# A helical minibinder against the KH-like domain of Der

An arginine, long, flexible and positively charged, stood beside a tyrosine on a strand of the target, the KH-like domain of the GTPase Der from Pseudomonas aeruginosa. The site around it took in neighboring strands and one face of a helix.

Target sequence: TRWPTSRLTSILEDAVQVHQPPMVNGRRIKLRYAHLGGANPPLIVIHGNQVDAVPKAYTRYLEKTYRRVLKLVGTPIRIEYKGGE

The starting binder, 70 residues long: SSKRAQAILDALPKVIKSGNPAKIEGLINILIKQIKKEKDKGDRKELKELLKIMRHFLREVKEAIAAANQ

The predicted pose of the binder on its target:
């Protein structure tokens, strides 16, 4: 596995601490952990609650963060969300 | 969702970041027990998916430890 789940989750946690996702329906969107879900391009799968409500701008923030920390130059990444209801 | 299912989800980031096989195994065992008694179909499905991910993660960690010991 190119990047372990613990590393991808740590990057997510740090990103959320810097810029919290918004409140929706009186509850903050919760992003719990991340793991690698595929390659070409790398797919990072993020699990949480209320993930359907994540604004596209926030996803772009996470993409930039992952690209910077993982030192991806010229390599797109994809983010996919999974969550309970 | 049930209070116990929520507690499992809340503990998850810390356990994942630890990379500790014993802690991961412990959470897997708790998860298996919770799946058996979880009444909400949606919550049960989510916990089953999490179980698959945690088992895969445990393999990653064990393989990394084995590689480091060579």
């Amino acid at each position: 596995t190119r990047w372990p789940t613990s590393r991808l989750t740590s990057i997510l946690e740090d990103a959320v601490q810097v810029h919290q996702p918004p409140m929706v329906n009186g509850r903050r969107i919760k992003l719990r952990y991340a793991h690698l879900g595929g390659a070409n391009p790398p797919l990072i799968v993020i699990h949480g609650n209320q993930v359907d409500a994540v604004p596209k701008a926030y996803t772009r923030y996470l993409e930039k963060t992952y690209r910077r920390v993982l030192k991806l130059v010229g390599t797109p990444i994809r983010i996919e969300y999974k969550g309970g209801e | 969702s049930s209070k116990r299912a929520q507690a499992i989800l809340d503990a998850l980031p810390k356990v994942i970041k630890s990379g500790n096989p014993a802690k991961i195994e412990g959470l897997i065992n708790i998860l298996i027990k919770q799946i058996k008694k979880e009444k909400d179909k949606g919550d049960r499905k989510e916990l089953k998916e999490l179980l698959k991910i945690m088992r895969h993660f445990l393999r990653e960690v064990k393989e990394a430890i084995a590689a480091a010991n060579q």

All structures and outcomes here were computed rather than measured, with each mutation judged by how a predictive model rated the resulting interface. Every candidate was made from the current lead, meaning the best design up to that point, and compared with it.

## The polar patch around target Asn49 and Arg32

The first candidate carried p.Glu46Gln, exchanging an acid for an amide on binder helix 3. The starting design could not be placed reliably on the target, so Glu46 had no assignable contacts. The candidate was more likely to bind, by the model, and became the current lead. Gln46 hydrogen-bonded to target Asn49 and to the backbone of target Gly48. An amide can donate hydrogen bonds as well as accept them, which may have suited this strand better than a charged carboxylate.

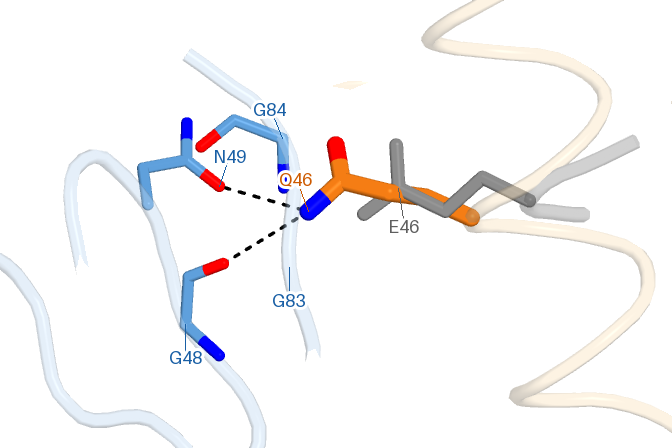
Close-up of p.Glu46Gln, with the old side chain in gray, the new one in orange, and target Gly48, Asn49, Gly83 and Gly84 in blue. Throughout, dashed lines are the polar contacts of just the one model drawn; only those that persist from model to model count as bonds in the text.

On binder helix 1, p.Asp10Leu replaced an aspartate that formed salt bridges with target Lys30 and Arg32. The calculation disfavored it. The binder no longer settled into a dependable position, probably because leucine offered nothing to pair with those positive charges.

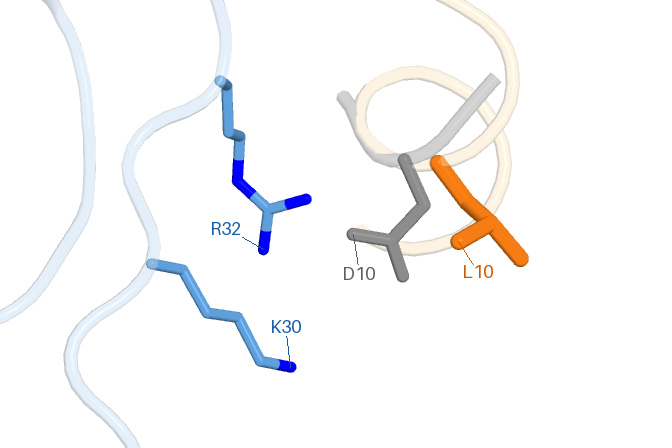
The mutation p.Asp10Leu beside target Lys30 and Arg32.

One helical turn away, Gln6 hydrogen-bonded to target Arg32 and Asn49, and p.Gln6Met put a nonpolar chain of similar length in its place. This mutation was expected to hurt. Met6 only grazed the same target residues, suggesting that reaching them was of little use without a polar tip.

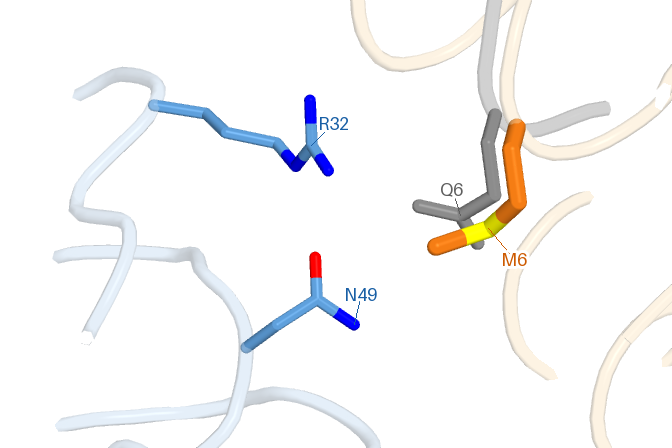
Binder position 6 in p.Gln6Met, with target Arg32 and Asn49.

The mutation p.Pro13Lys changed a helix 1 proline whose ring rested against target Arg32. By the model, this candidate was far less likely to bind, and no trustworthy arrangement of the complex emerged. Lysine usually suits a helix better than proline does, but here it probably traded a compact packing surface for a positive charge next to the arginine.

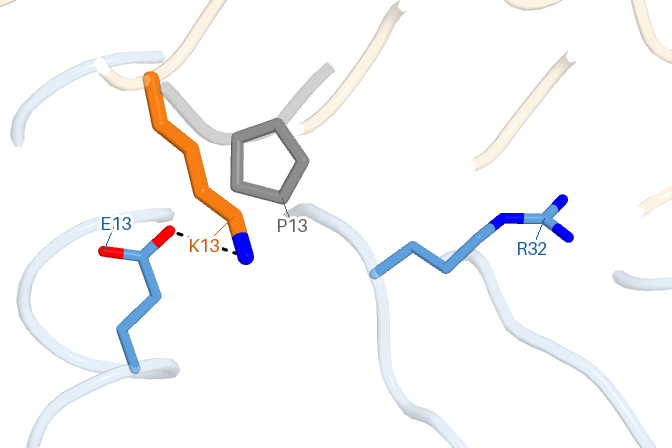
Target Glu13 and Arg32 around p.Pro13Lys.

## Binder helix 3, along the target's sheet and N-terminus

Binder Ile53 lay against target Tyr33 and His35, and p.Ile53Leu moved the branch point of its side chain without changing its size. The candidate was disfavored by the calculation. Leu53 still touched both rings, but binder Gln6 lost its hydrogen bonds to target Arg32 and Asn49, and binder Gln46 lost its bond to the target Gly48 backbone. Branching close to the backbone may have helped seat the binder so that these distant polar groups lined up.

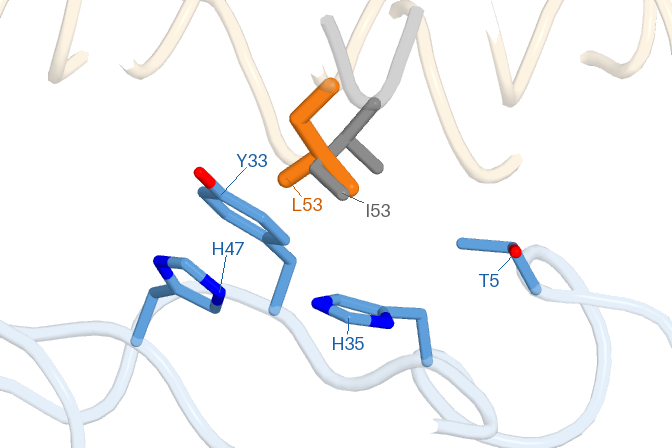
The mutation p.Ile53Leu among target Thr5, Tyr33, His35 and His47.

Farther along helix 3, p.Glu60Leu removed a glutamate that hydrogen-bonded to target Thr1. It was expected to hurt badly, and the model could no longer position the binder with confidence. The lead at this stage may have depended on that polar contact at the rim of the site, which leucine could not supply.

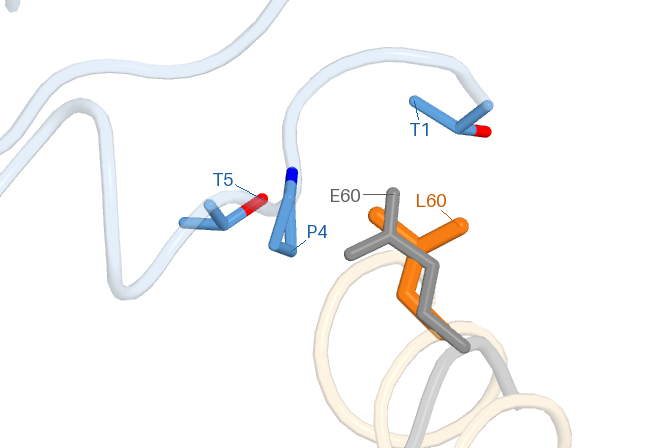
The p.Glu60Leu variant laid onto the earlier design's pose, with target Thr1, Pro4 and Thr5.

With p.Leu50Arg, a long, charged side chain replaced a leucine that sat against target Tyr33. The calculation strongly disfavored this candidate, and its placement was too uncertain for contacts to be read. A likely cause was the cost of burying a charge at a nonpolar contact, particularly with target Arg32 and Lys82 in the vicinity.

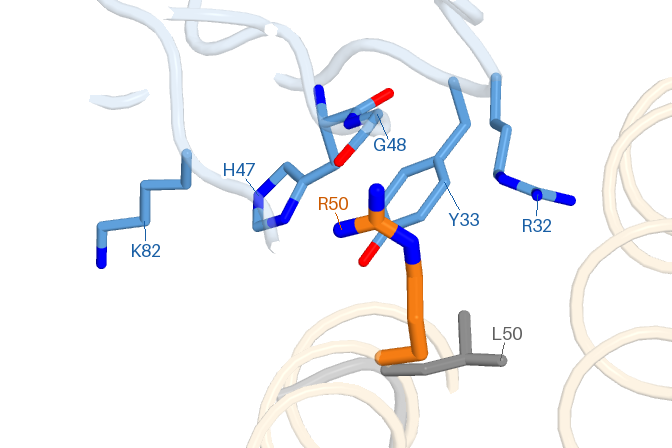
The p.Leu50Arg variant superposed on the earlier design's pose, with target Arg32, Tyr33, His47, Gly48 and Lys82.

Another candidate at position 60, p.Glu60Lys, reversed the charge of the glutamate that bonded to target Thr1. It was much less likely to bind, by the model, and again gave no reliable complex. Since lysine fared as leucine had, polarity alone seemed insufficient, and this particular lead may have needed the glutamate's own hydrogen bond.

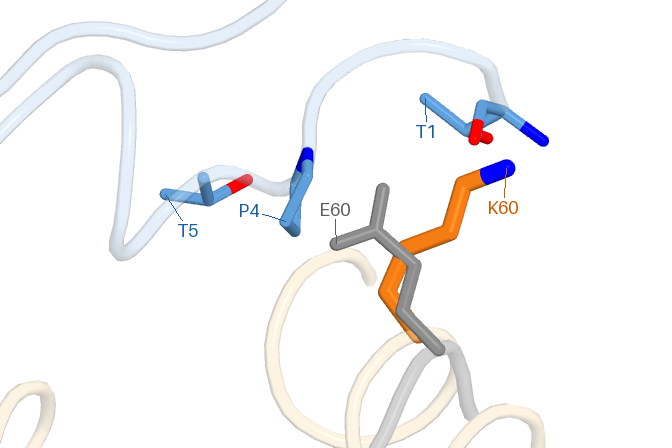
The p.Glu60Lys variant overlaid on the earlier design's pose, near target Thr1, Pro4 and Thr5.

Binder Glu49 leaned on target His47 and formed a salt bridge with target Lys82. The mutation p.Glu49Asp shortened it by one carbon. This was favored by the calculation, and the current lead now carried both Gln46 and Asp49. The aspartate kept the His47 contact but gave up the salt bridge. The contacts did not explain the gain, though they suggested that the pairing with Lys82 was dispensable.

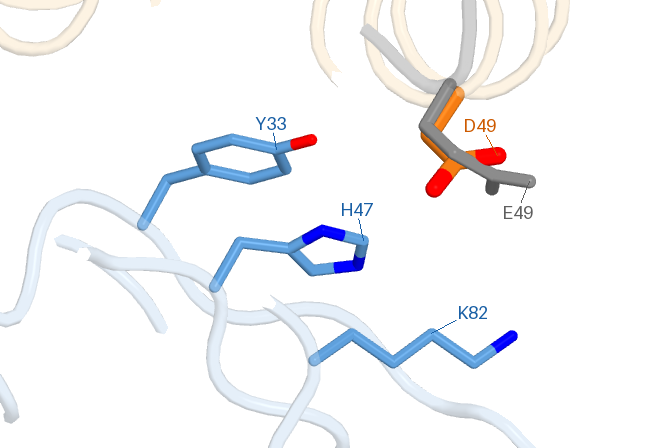
Binder position 49 in p.Glu49Asp, with target Tyr33, His47 and Lys82.

## Binder helix 1, across the target's strand and helix

In p.Leu12Ala, a leucine in contact with target Tyr33 was cut back to a methyl group. The candidate was far more likely to bind, by the model, and became the current lead, keeping Gln46 and Asp49. Ala12 had no consistent contact with the target, while binder Pro13 regained the packing against target Arg32 seen in an earlier lead. The leucine may have acted as a wedge, so that trimming it let helix 1 sit more closely.

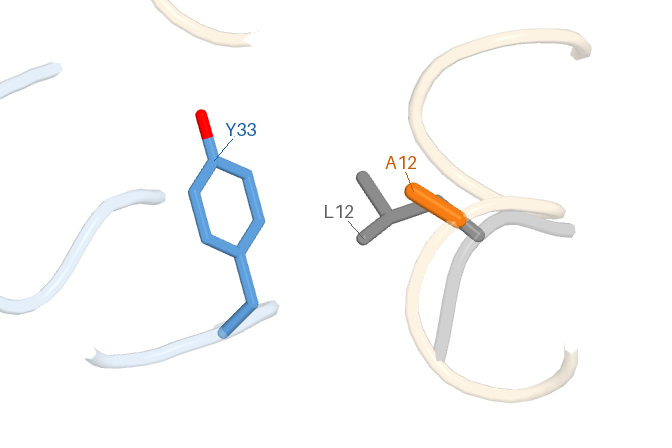
The mutation p.Leu12Ala next to target Tyr33.

Binder Lys17 lay along Ser10 and Glu13 of the target helix, forming a salt bridge with the latter. Its replacement in p.Lys17His was expected neither to help nor to hurt, and the lead kept lysine. His17 touched target Thr9, Ser10 and Glu13 and hydrogen-bonded to Ser10 and Glu13. Either these contacts made up for the salt bridge, or the position contributed little to begin with.

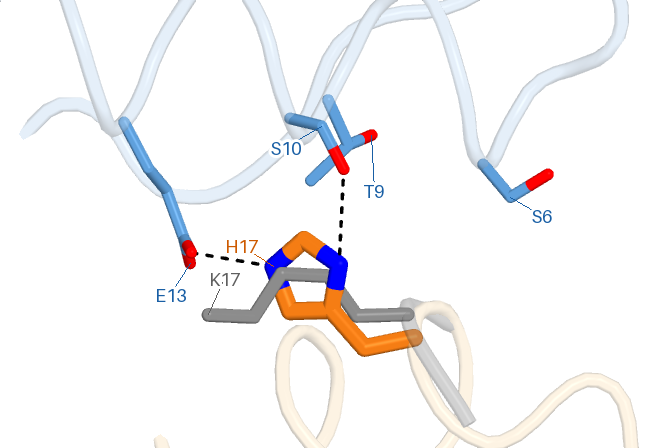
Target Ser6, Thr9, Ser10 and Glu13 around p.Lys17His.

The mutation p.Leu9Trp put the largest aromatic side chain where leucine had nestled against target Arg32. It was heavily disfavored by the calculation. Trp9 still met the arginine, but binder Gln6 lost its hydrogen bonds to target Arg32 and Asn49, and binder Asp10 lost its salt bridge to target Lys30. Aromatic rings often pair well with arginine, yet this one apparently took up enough room to disturb the surrounding polar contacts.

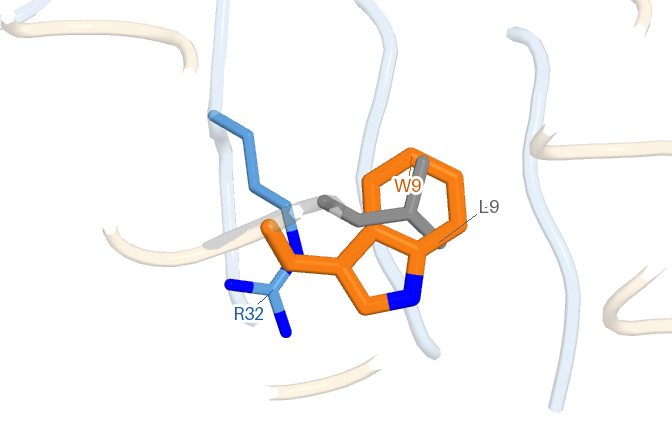
Close-up of p.Leu9Trp with target Arg32.

## Around target His47 and the target helix

Back on binder helix 3, p.Asp49Gln gave a longer, neutral side chain to the position touching target His47. The candidate was about as likely to bind as the current lead, by the model, so Asp49 stayed. Gln49 also rested on His47. Because glutamine is as long as the original glutamate and aspartate is as charged, neither length nor charge alone accounted for the earlier gain here.

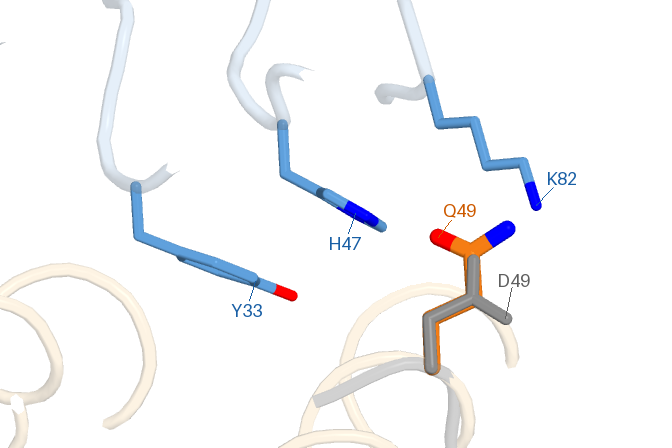
The mutation p.Asp49Gln beside target Tyr33, His47 and Lys82.

With p.Lys17Met, the binder lost the charge that paired with target Glu13, on a side chain that also touched target Ser10. The calculation neither favored nor disfavored the mutation, and it was not retained. Met17 lay against target Thr9, Ser10 and Glu13 without any salt bridge or hydrogen bond, which implied that polar bonding was optional at this position.

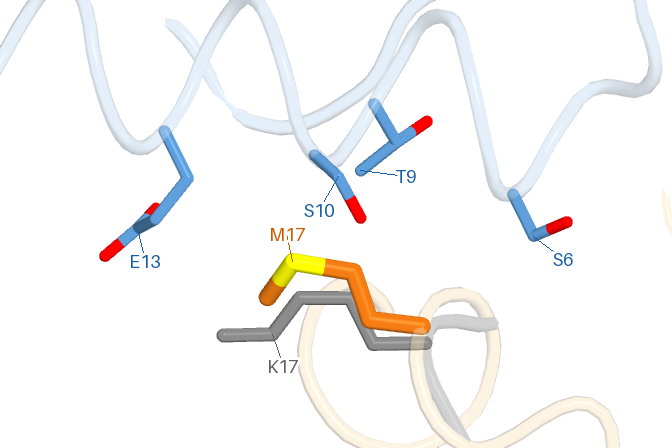
Binder position 17 in p.Lys17Met, with target Ser6, Thr9, Ser10 and Glu13.

The mutation p.Ile53Val removed one carbon from the isoleucine that contacted target Tyr33 and His35. It was expected to make little difference, and the lead was unchanged. Val53 maintained contact with both rings. Valine shares isoleucine's branch at the beta carbon and leucine does not, so shape appeared to matter more here than volume.

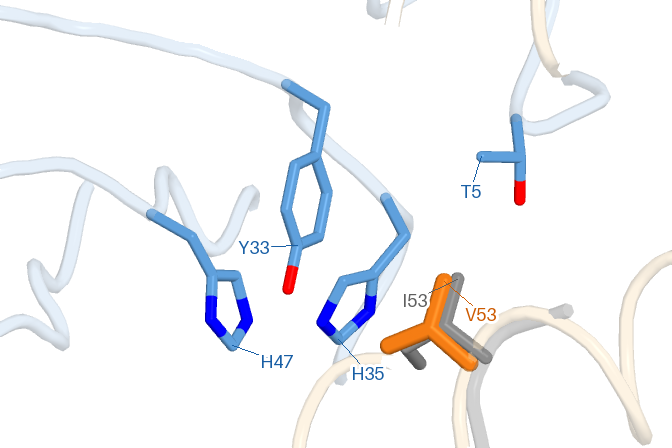
Target Thr5, Tyr33, His35 and His47 around p.Ile53Val.

Binder Phe57 covered Thr5 and Ser6 on the target helix, and p.Phe57Tyr added a hydroxyl to its ring. By the model, binding was about equally likely, and phenylalanine was kept. Tyr57 covered the same residues and made no new hydrogen bond to the target, so the shared ring presumably supplied what mattered.

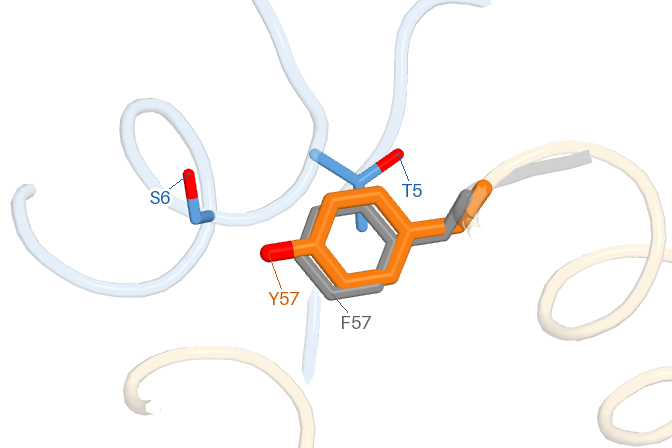
Close-up of p.Phe57Tyr with target Thr5 and Ser6.

## From target Arg32 out to the rim

In p.Leu9Phe, a single aromatic ring replaced the leucine lying against target Arg32. This mutation was expected to hurt. Phe9 kept the arginine contact, but the contacts of helix 3 shifted. Binder Gln46 lost its hydrogen bonds to the target's Gly48 backbone and Asn49 and touched target Gly83 instead, while target His47 met binder Ile53 in place of Asp49. The penalty at position 9 grew with ring size, consistent with a space that fitted leucine but little more.

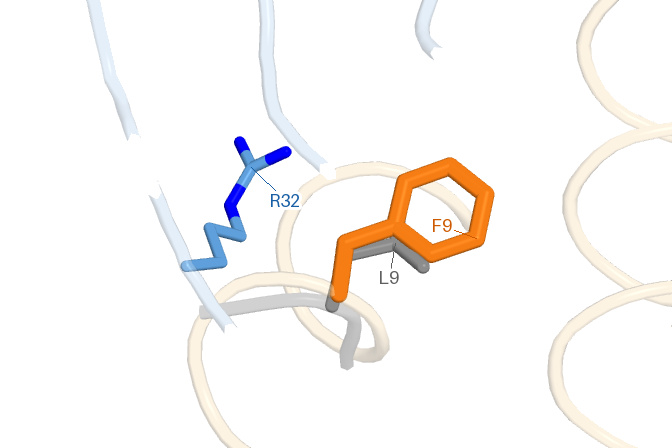
The mutation p.Leu9Phe next to target Arg32.

The charge reversal p.Lys17Glu altered the lysine that touched target Ser10 and formed a salt bridge with target Glu13. The calculation favored neither version, and Lys17 remained. Glu17 retained the Ser10 contact and sat close to the like charge of Glu13. That even this was tolerated suggested an exposed position, where water could screen the charges.

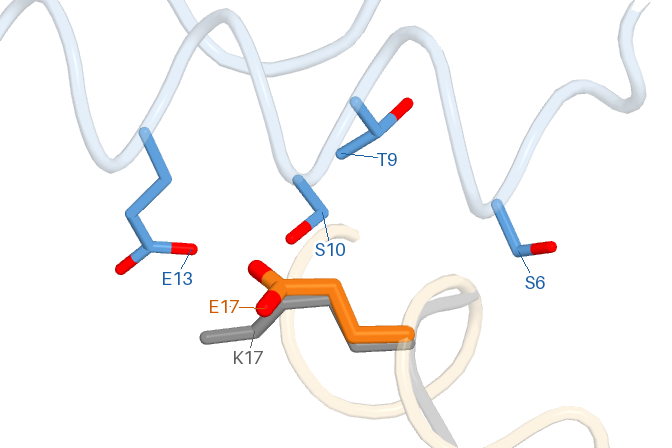
The mutation p.Lys17Glu facing target Ser6, Thr9, Ser10 and Glu13.

The mutation p.Glu60Arg replaced a glutamate that, in the current lead, only brushed target Pro4 and Thr5. The candidate was about as likely to bind, by the model, and was not carried forward. Arg60 lay against target Arg2 despite their shared positive charge. Leucine and lysine had been tried before Asp49 and Ala12 were present, when Glu60 still bonded to target Thr1. The newer lead may have depended less on this position, although an effect specific to arginine could not be excluded.

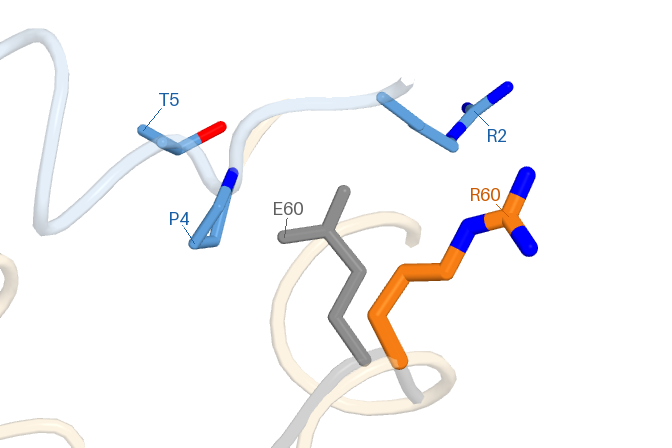
Binder position 60 in p.Glu60Arg, with target Arg2, Pro4 and Thr5.

## The whole interface

The best design overall combined p.Leu12Ala, p.Glu46Gln and p.Glu49Asp. By the model, it was far more likely to bind than the starting design, and its interface was predicted with confidence.

Its sequence: SSKRAQAILDAAPKVIKSGNPAKIEGLINILIKQIKKEKDKGDRKQLKDLLKIMRHFLREVKEAIAAANQ

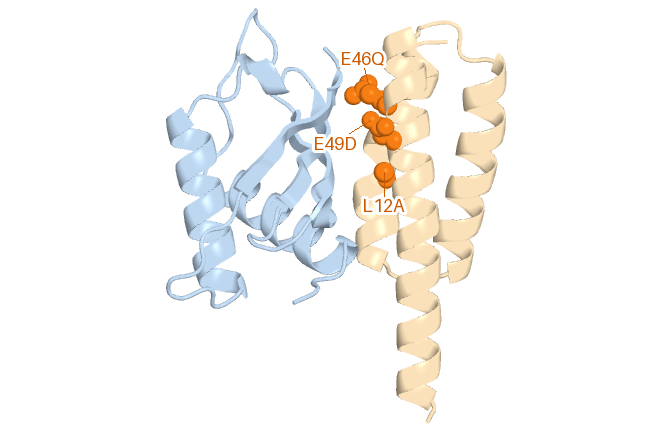
The whole final complex, with the target in pale blue, the binder in pale orange, and side chains that differ from the start as orange spheres.

The predictions favored a binder that surrounded target Arg32 with complementary groups from helix 1. Leu9 and Pro13 supplied compact nonpolar surfaces, Asp10 supplied a negative charge shared with target Lys30, and Gln6 supplied an amide that also reached target Asn49. A small residue was strongly preferred at binder position 12, even at the cost of a direct contact. Binder Ile16, which was never varied, spanned target Thr5, Ser6, Thr9 and Tyr33.

On binder helix 3, the predictions favored glutamine at 46 for hydrogen bonding to target Gly48 and Asn49, and aspartate or glutamine at 49 against target His47. They supported leucine at 50 on target Tyr33 and a beta-branched residue at 53 across target Tyr33 and His35, with either phenylalanine or tyrosine at 57 over the target helix. Binder position 17 accepted every side chain tried, whatever its charge, while glutamate was the safest choice at 60.

The binder changes to avoid, by the calculation, were nonpolar replacements at 6 and 10, aromatic bulk at 9, leucine at 12 or 53, and positive charge at 13 or 50, near the target's own basic residues.